The starting design was a 125-residue nanobody, modelled against the helices and adjoining loops of a DNA polymerase beta-like N-terminal domain-containing protein from a Dehalococcoidia bacterium. All structures and binding changes here were computed, and none was confirmed by measurement.

Target: MVSNKEIAELFDSMASLLEIKGDSIFKIRAYRRAARIIEQLPTPLEQAIKDGVNLMSIPGIGKAISNKIEEMVSTGKVATYERLKGELSPRNL

Starting nanobody, numbered sequentially: QVQLVETGGGLVQTGGSLRLSCKASGRTSSLSAVGWFRQAPGKERDFVAKIGLRFGIETYADSVKGRFTISRDNASNMVYLLMNNLKPEDTAVYYCAAAAGRSSSLRRPSEVDYWGQGTQVTVSS

Computed backbone of the complex, before any changes:
């Protein structure tokens, strides 16, 4: 079961990788904000998804972020995160 | 029930690189995160980096982002810290650290369940 803390850490880590790349400040800030919102949620996101809750109803959670949350909960991996790690790893051989 | 052994410390010049290794042994299946802390003379142990063992999420202190890379080899229970572009302020004893249970919050010394004995890293000017 994926915890809200683990999901928040995912978004903080993606934001940090984007900072290293010098990517859009708007995207970086959106991921940081999402991490804080998720940490403060009273209900596990995995349970909310199971219950059919529309994650976009949560202020600060847009479509792109909602899709990544659903991907993490369903598969345990987020393609964007894995790609960013691969692009910035010193051992990209 | 878990033992952590660090290797790879040493003396290096500013701008150089080192790779630290941490081998975990014992009942390692209970671990949720492995990472690194460091302690400079006269200072407290500070967080450096961690990797969550369930999902592979890497977390870094601001002071090392972009310079240090944490990784793991699941088959060998090895966790590595590749340190590039080293600076004199990186001089410290580096400790491998691990947390057990469902928490992956290996960010403060109080959250650490297992410590290694430490390996000295010295970065000369």
């Amino acid at each position: 079961m994926v915890s809200n803390k683990e999901i928040a850490e995912l978004f903080d880590s993606m934001a940090s990788l984007l900072e290293i790349k010098g990517d859009s400040i708007f995207k970086i800030r959106a991921y940081r904000r999402a991490a804080r919102i998720i940490e403060q949620l009273p209900t596990p996101l995995e349970q909310a998804i199971k219950d059919g809750v529309n994650l976009m109803s949560i202020p600060g959670i847009g479509k792109a972020i909602s899709n990544k949350i659903e991907e993490m909960v369903s598969t345990g991996k987020v393609a964007t995160y894995e790609r960013l790690k691969g692009e910035l790893s010193p051992r990209n051989l | 029930q878990v033992q952590l052994v660090e290797t790879g410390g040493g003396l290096v010049q500013t701008g150089g690189s080192l790779r630290l290794s941490c081998k975990a042994s014992g009942r390692t299946s209970s671990l949720s995160a492995v990472g690194w802390f460091r302690q400079a003379p006269g200072k407290e142990r500070d967080f450096v980096a961690k990797i969550g063992l369930r999902f592979g999420i890497e977390t870094y202190a601001d002071s090392v982002k972009g310079r240090f890379t944490i990784s793991r080899d699941n088959a060998s229970n090895m966790v590595y810290l590749l340190m590039n572009n080293l600076k004199p302020e990186d001089t410290a004893v580096y400790y491998c650290a691990a947390a057990a249970g469902r928490s992956s919050s290996l960010r403060r010394p109080s959250e650490v369940d297992y410590w290694g004995q430490g390996t000295q890293v010295t970065v000369s000017s």

CDR2 supplied most of the interface. Its Lys50 and Arg54 formed salt bridges with target Glu9 and Glu6, respectively, and residues 55 to 58 lay along the target surface. In CDR3, Ser104 hydrogen-bonded to target Glu9. From the framework, Lys65 met target Ser16, while Thr69 and Leu82 rested against target Pro90. Each candidate added binder mutations to the best design so far, the incumbent, and was compared with it.

Candidate 1 combined p.Phe55Tyr and p.Gly56Asn in CDR2. Phe55 had packed against target Val2, Glu6, Met72 and Gly76, and the Gly56 backbone had hydrogen-bonded to target Lys85. With this pair, predicted association improved, and both were carried forward. Tyr55 and Asn56 kept the same contacts, leaving the gain unexplained.

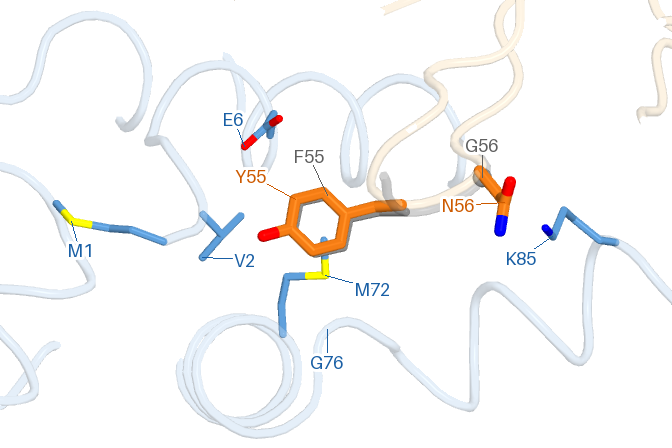
Mutations p.Phe55Tyr and p.Gly56Asn (old side chains gray, new orange) with target Val2, Glu6, Met72 and Lys85 (blue). Only one of the repeated predictions is pictured each time, with dashes for its possible hydrogen bonds; some don't hold up in repeat predictions, and the text doesn't count them.

Candidate 2 reversed those changes through p.Tyr55Phe and p.Asn56Gly and added p.Ile57Val, where isoleucine had nestled against target Glu9 and Leu10. The computed verdict was severe impairment, with no reliable pose. Only Val57 distinguished this sequence from the start, suggesting that even one missing methyl group mattered.

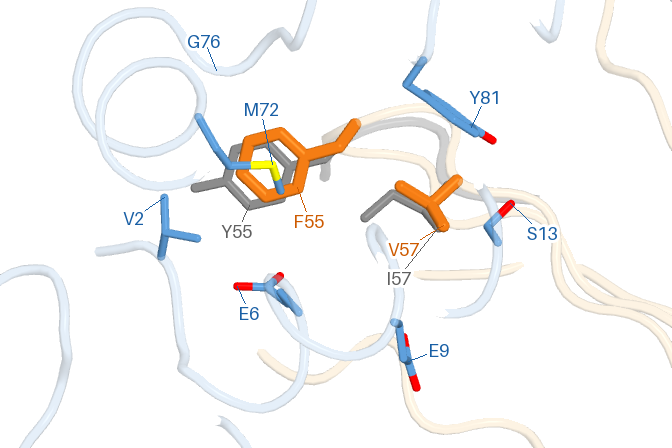
Mutations p.Tyr55Phe and p.Ile57Val with target Val2, Glu6, Glu9 and Met72.

Candidate 3 introduced p.Asn56Gln, p.Ile57Trp and, in CDR3, p.Ser105Asn. The old residues had touched target Lys85, Glu9 and Leu10, and Lys5, respectively. The call was that predicted binding fell sharply. No dependable complex emerged; tryptophan may have been too bulky, though it was not tested alone.

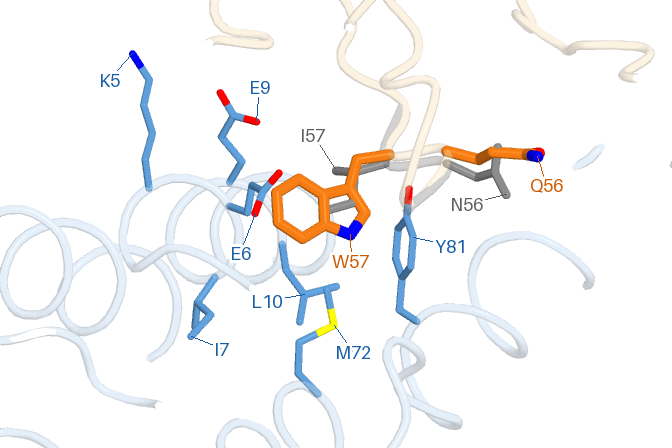
Mutations p.Ile57Trp and p.Asn56Gln, overlaid on the incumbent's pose, with target Glu9, Leu10 and Tyr81.

Candidate 4 paired p.Ile57Thr, beside target Leu10, with p.Glu58Ser, where the binder's backbone had hydrogen-bonded to target Ser13 and Tyr81. These mutations greatly worsened modelled binding and left the pose uncertain. Threonine branches like isoleucine but is smaller and polar, so it probably packed poorly.

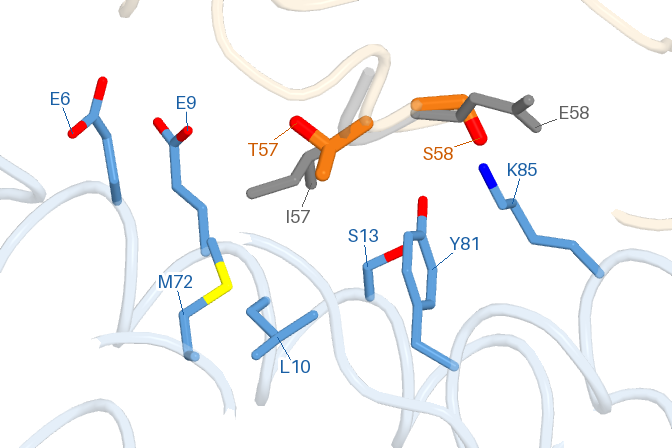
Mutations p.Ile57Thr and p.Glu58Ser, overlaid on the incumbent's pose, with target Leu10, Ser13 and Tyr81.

Candidate 5 carried only p.Ile57Leu, at the contact with target Glu9 and Leu10. With it, predicted association deteriorated badly, and the binder could not be placed reliably. Leucine matches isoleucine in size and is also hydrophobic but branches farther out, so this site apparently selected for shape.

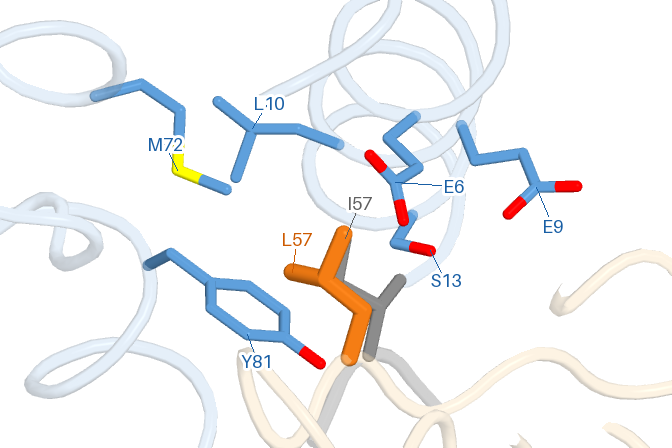
Mutation p.Ile57Leu with target Glu9, Leu10 and Tyr81.

Candidate 6 joined p.Asn56Gly, at the backbone bond to target Lys85, with p.Ser105Asp, where serine had hydrogen-bonded to target Lys5. The computed verdict was essentially no change, and the incumbent stayed. Gly56 kept its bond, and binder Leu82 reached target Leu93. Asp105 formed a salt bridge with target Lys5, perhaps offset by repulsion from target Glu9.

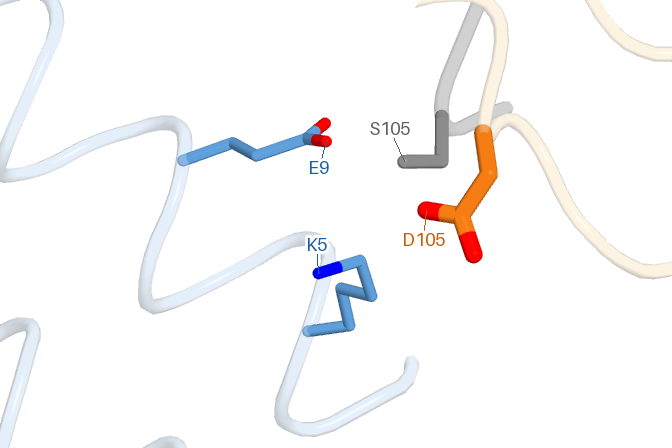
Mutation p.Ser105Asp with target Lys5 and Glu9.

Candidate 7 made p.Lys50Arg, p.Arg54Leu and p.Ile57Val. Lys50 and Ile57 had both met target Glu9, while Arg54 had engaged target Glu6 and the Met1 backbone. Predicted binding was far down, without a trustworthy pose. Leucine cannot form a salt bridge, but Val57 alone might have accounted for the loss.

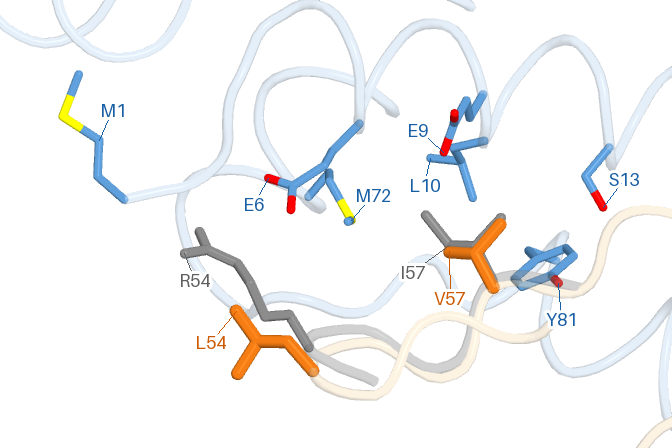
Mutations p.Ile57Val and p.Arg54Leu, overlaid on the incumbent's pose, with target Met1, Glu6, Glu9 and Leu10.

Consider candidate 8, with p.Arg54Met at the salt bridge to target Glu6 and p.Tyr55Asn at the patch around target Val2 and Met72. It made modelled binding much worse and yielded no credible placement. Losing the charge, the aromatic ring or both could have been responsible.

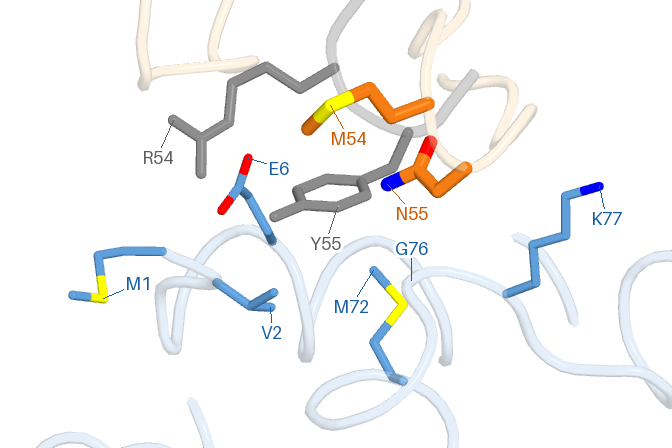
Mutations p.Tyr55Asn and p.Arg54Met with target Met1, Val2, Glu6 and Met72.

Candidate 9 coupled p.Tyr55Asn with p.Asn56Ser, at residues facing target Met72 and Lys85, respectively. With these, predicted association deteriorated steeply, and the pose was unresolved. Arg54 was intact this time, strengthening the suspicion that small, polar asparagine could not replace the ring.

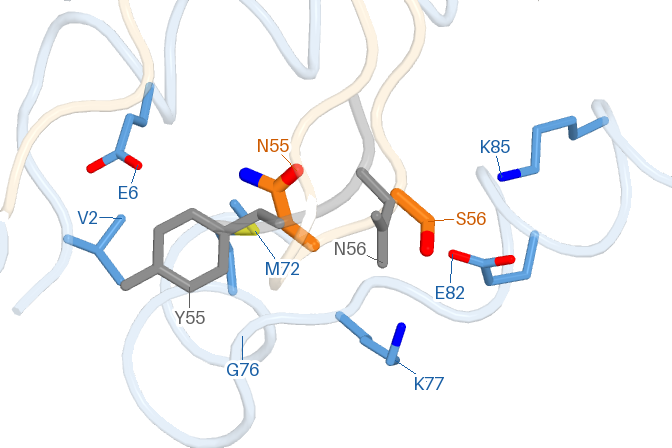
Mutations p.Tyr55Asn and p.Asn56Ser with target Val2, Met72 and Lys85.

Candidate 10 brought together p.Asn56Gly, p.Glu58Leu and p.Ser105Asp. The old residues had hydrogen-bonded to target Lys85, Ser13 and Tyr81, and Lys5, respectively. The computed verdict was improvement, making this the incumbent. Leu58 kept the backbone bonds and packed against target Lys85, while Asp105 paired with target Lys5 and binder Arg107 with target Glu9. Comparison with candidate 6 singled out Leu58, which probably suited the hydrocarbon stretch of the lysine side chain.

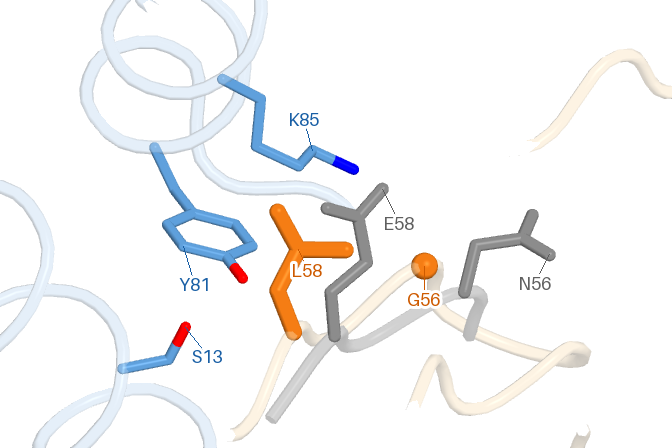
Mutations p.Glu58Leu and p.Asn56Gly with target Ser13, Tyr81 and Lys85.

Candidate 11 tried p.Ile57Val and p.Leu58Tyr, replacing side chains that had leaned on target Leu10 and Lys85, respectively. The call was a large drop in predicted binding. No convincing pose remained, as in the earlier Val57 variants, so little could be concluded about tyrosine.

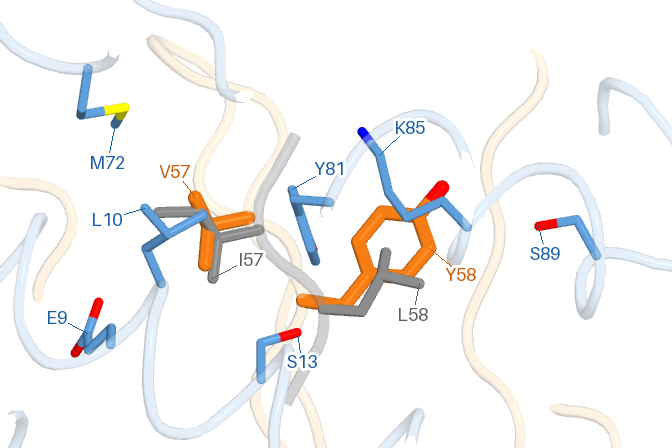
Mutations p.Ile57Val and p.Leu58Tyr with target Glu9, Leu10, Tyr81 and Lys85.

Candidate 12 comprised p.Tyr55Arg, p.Gly56Asp and p.Leu58Tyr. Tyr55 had covered its patch and now also hydrogen-bonded to the target's Val2 backbone; the other two had touched target Lys85. The set worsened modelled binding. Arg55 bridged to target Glu6 and bonded to the Met1 backbone, but lost Val2 and Gly76. Asp56 paired with target Lys85 close to the like-charged Glu82, and Tyr58 kept leucine's contacts. Lost packing and repulsion may have outweighed the new salt bridges.

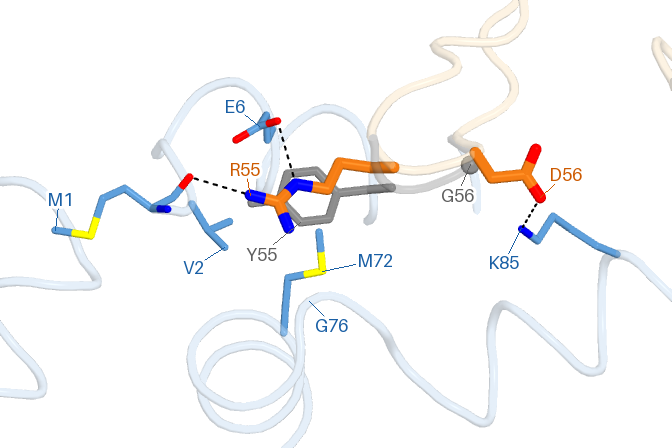
Mutations p.Tyr55Arg and p.Gly56Asp with target Met1, Val2, Glu6 and Lys85.

Candidate 13 made p.Ala99Lys, at a CDR3 residue with no lasting target contact. With it, predicted association improved, and Lys99 joined the incumbent. The lysine made no persistent contact either, and binder Arg107 lost its salt bridge to target Glu9. The contacts did not explain the gain.

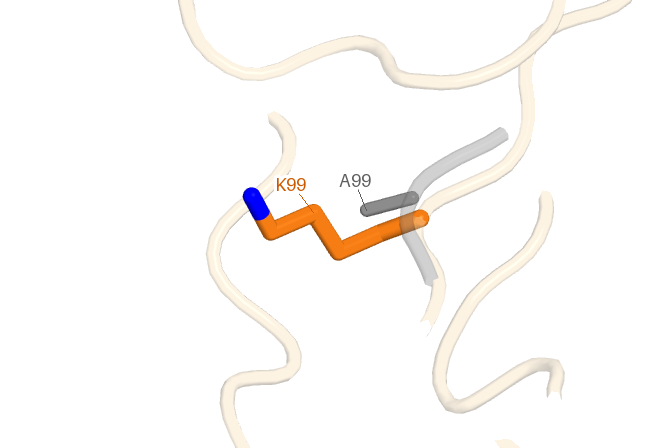
Mutation p.Ala99Lys, with no target residue near enough to draw.

Candidate 14 combined p.Gly56Ser and p.Leu58Ile, both beside target Lys85, with p.Ser104Gly, where serine now only grazed target Glu6 and Glu9. The computed verdict was heavy impairment, with no secure pose. Altered branching at 58 or a more flexible CDR3 might have contributed, but the effects were inseparable.

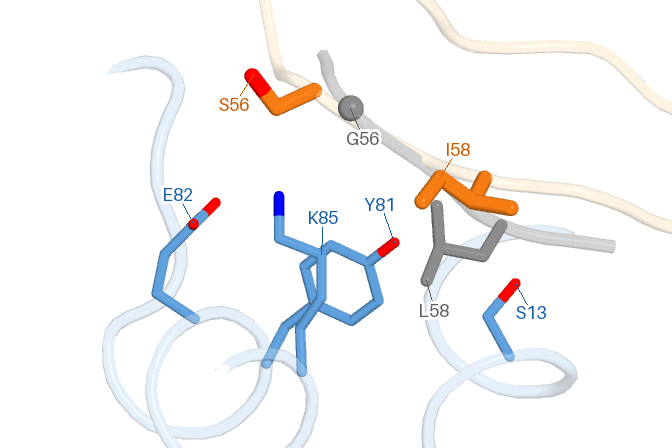
Mutations p.Leu58Ile and p.Gly56Ser with target Ser13, Tyr81 and Lys85.

Candidate 15 introduced p.Ser103Asp and p.Ser104Thr in CDR3. Ser103 had lacked a stable contact, and Ser104 had brushed target Glu6 and Glu9. Predicted binding was about flat, so neither was kept. The replacements stayed equally peripheral, which probably explained the tolerance, although binder Arg54 lost its salt bridge to target Glu6.

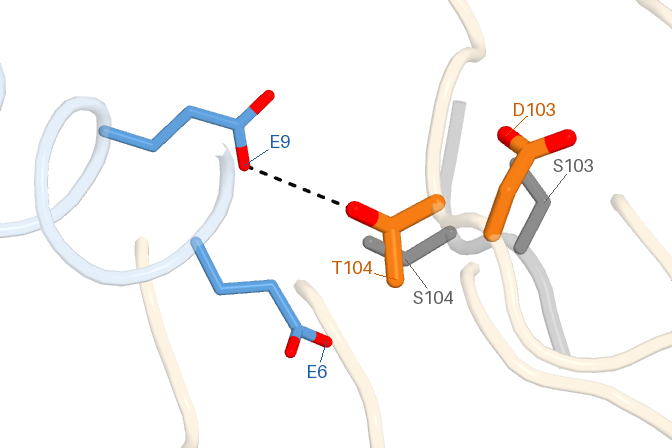
Mutations p.Ser104Thr and p.Ser103Asp with target Glu6 and Glu9.

Consider candidate 16, with p.Gly56Trp at the backbone bond to target Lys85 and p.Ser104His at the light contact with target Glu6 and Glu9. It worsened modelled binding. Trp56 preserved the bond, while His104 packed against both glutamates and hydrogen-bonded to Glu9. The added contacts did not account for the decline; extra bulk may have strained either loop.

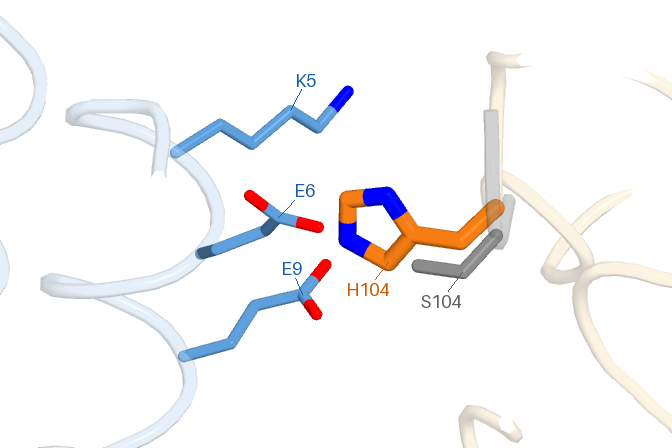
Mutation p.Ser104His with target Lys5, Glu6 and Glu9.

Candidate 17 made p.Tyr55Asn, p.Ile57Pro and p.Leu58Val, replacing side chains that had rested on target Met72, Leu10 and Lys85, respectively. With these, predicted association deteriorated drastically, and no reliable complex formed. All three shrank packing residues, and proline may also have distorted the backbone.

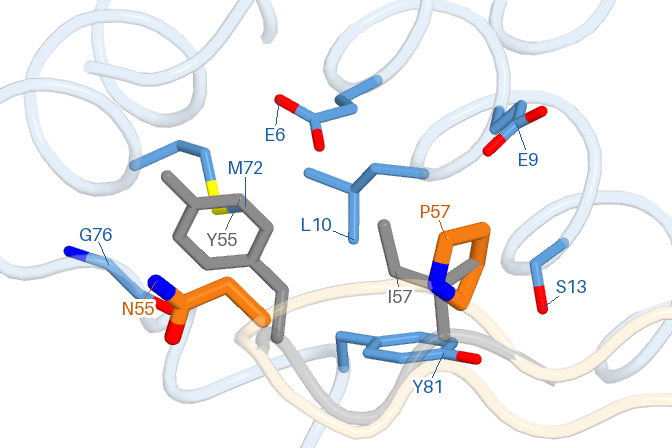
Mutations p.Tyr55Asn and p.Ile57Pro, overlaid on the incumbent's pose, with target Glu9, Leu10 and Met72.

Candidate 18 restored starting residues through p.Tyr55Phe, p.Leu58Glu and p.Asp105Ser, at contacts with target Val2, Lys85 and Lys5, respectively. The computed verdict was severe impairment, though a pose persisted. Phe55 still packed but lacked the hydrogen bond to target Val2, Glu58 kept leucine's contacts, and Ser105 offered target Lys5 a hydrogen bond in place of the salt bridge. The reverted residues evidently mattered as a group, even with Lys99 present.

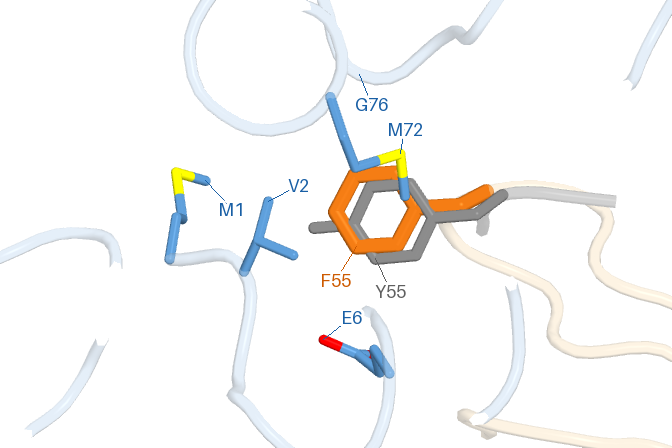
Mutation p.Tyr55Phe with target Val2, Glu6, Met72 and Gly76.

Candidate 19 paired p.Ser104Thr, which replaced a serine skimming target Glu6 and Glu9, with p.Arg107Lys, at a CDR3 residue by then lacking a steady partner. The call was roughly flat predicted binding, and the incumbent stood. Thr104 and Lys107 remained similarly marginal, probably explaining the small effect, and binder Arg54 again lost its bridge to target Glu6.

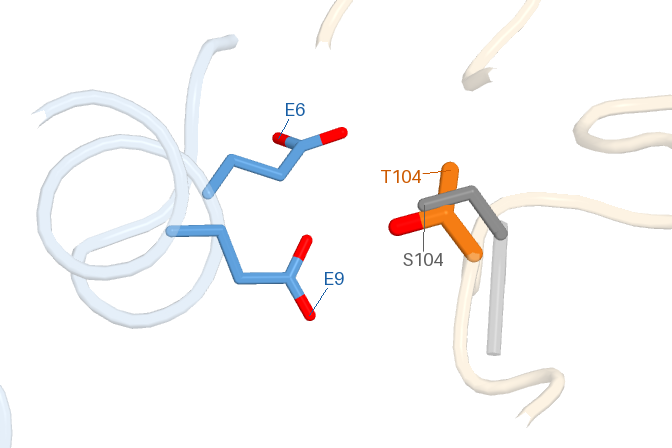
Mutation p.Ser104Thr with target Glu6 and Glu9.

The overall best was candidate 13, carrying p.Phe55Tyr, p.Glu58Leu, p.Ala99Lys and p.Ser105Asp. It had a confidently modelled interface and was predicted to bind far better than the start.

Final nanobody: QVQLVETGGGLVQTGGSLRLSCKASGRTSSLSAVGWFRQAPGKERDFVAKIGLRYGILTYADSVKGRFTISRDNASNMVYLLMNNLKPEDTAVYYCAAKAGRSSDLRRPSEVDYWGQGTQVTVSS

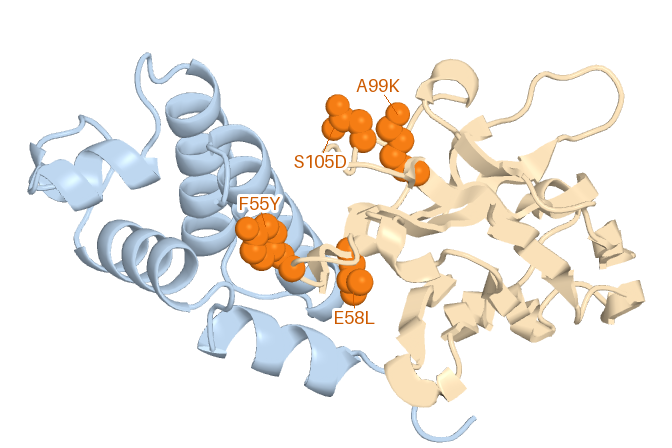
The final complex, with the target pale blue, the binder pale orange and side chains differing from the start as orange spheres.

The predictions favored an interface carried by CDR2. They preferred an aromatic ring at binder position 55, with tyrosine covering target Val2 and Met72; isoleucine specifically at 57, against target Glu9 and Leu10; and leucine at 58, against target Lys85. Glycine sufficed at 56, where the backbone made the bond. Around this core, binder Lys50, Arg54 and Asp105 complemented target Glu9, Glu6 and Lys5, although none was shown to help independently. Lys99 was favored without a visible contact, and modest changes at binder positions 103, 104 and 107 were tolerated. The predictions argued against replacing Ile57, even conservatively, against combinations containing Asn55, and against assuming that extra salt bridges or bulk would repay a disturbed fit.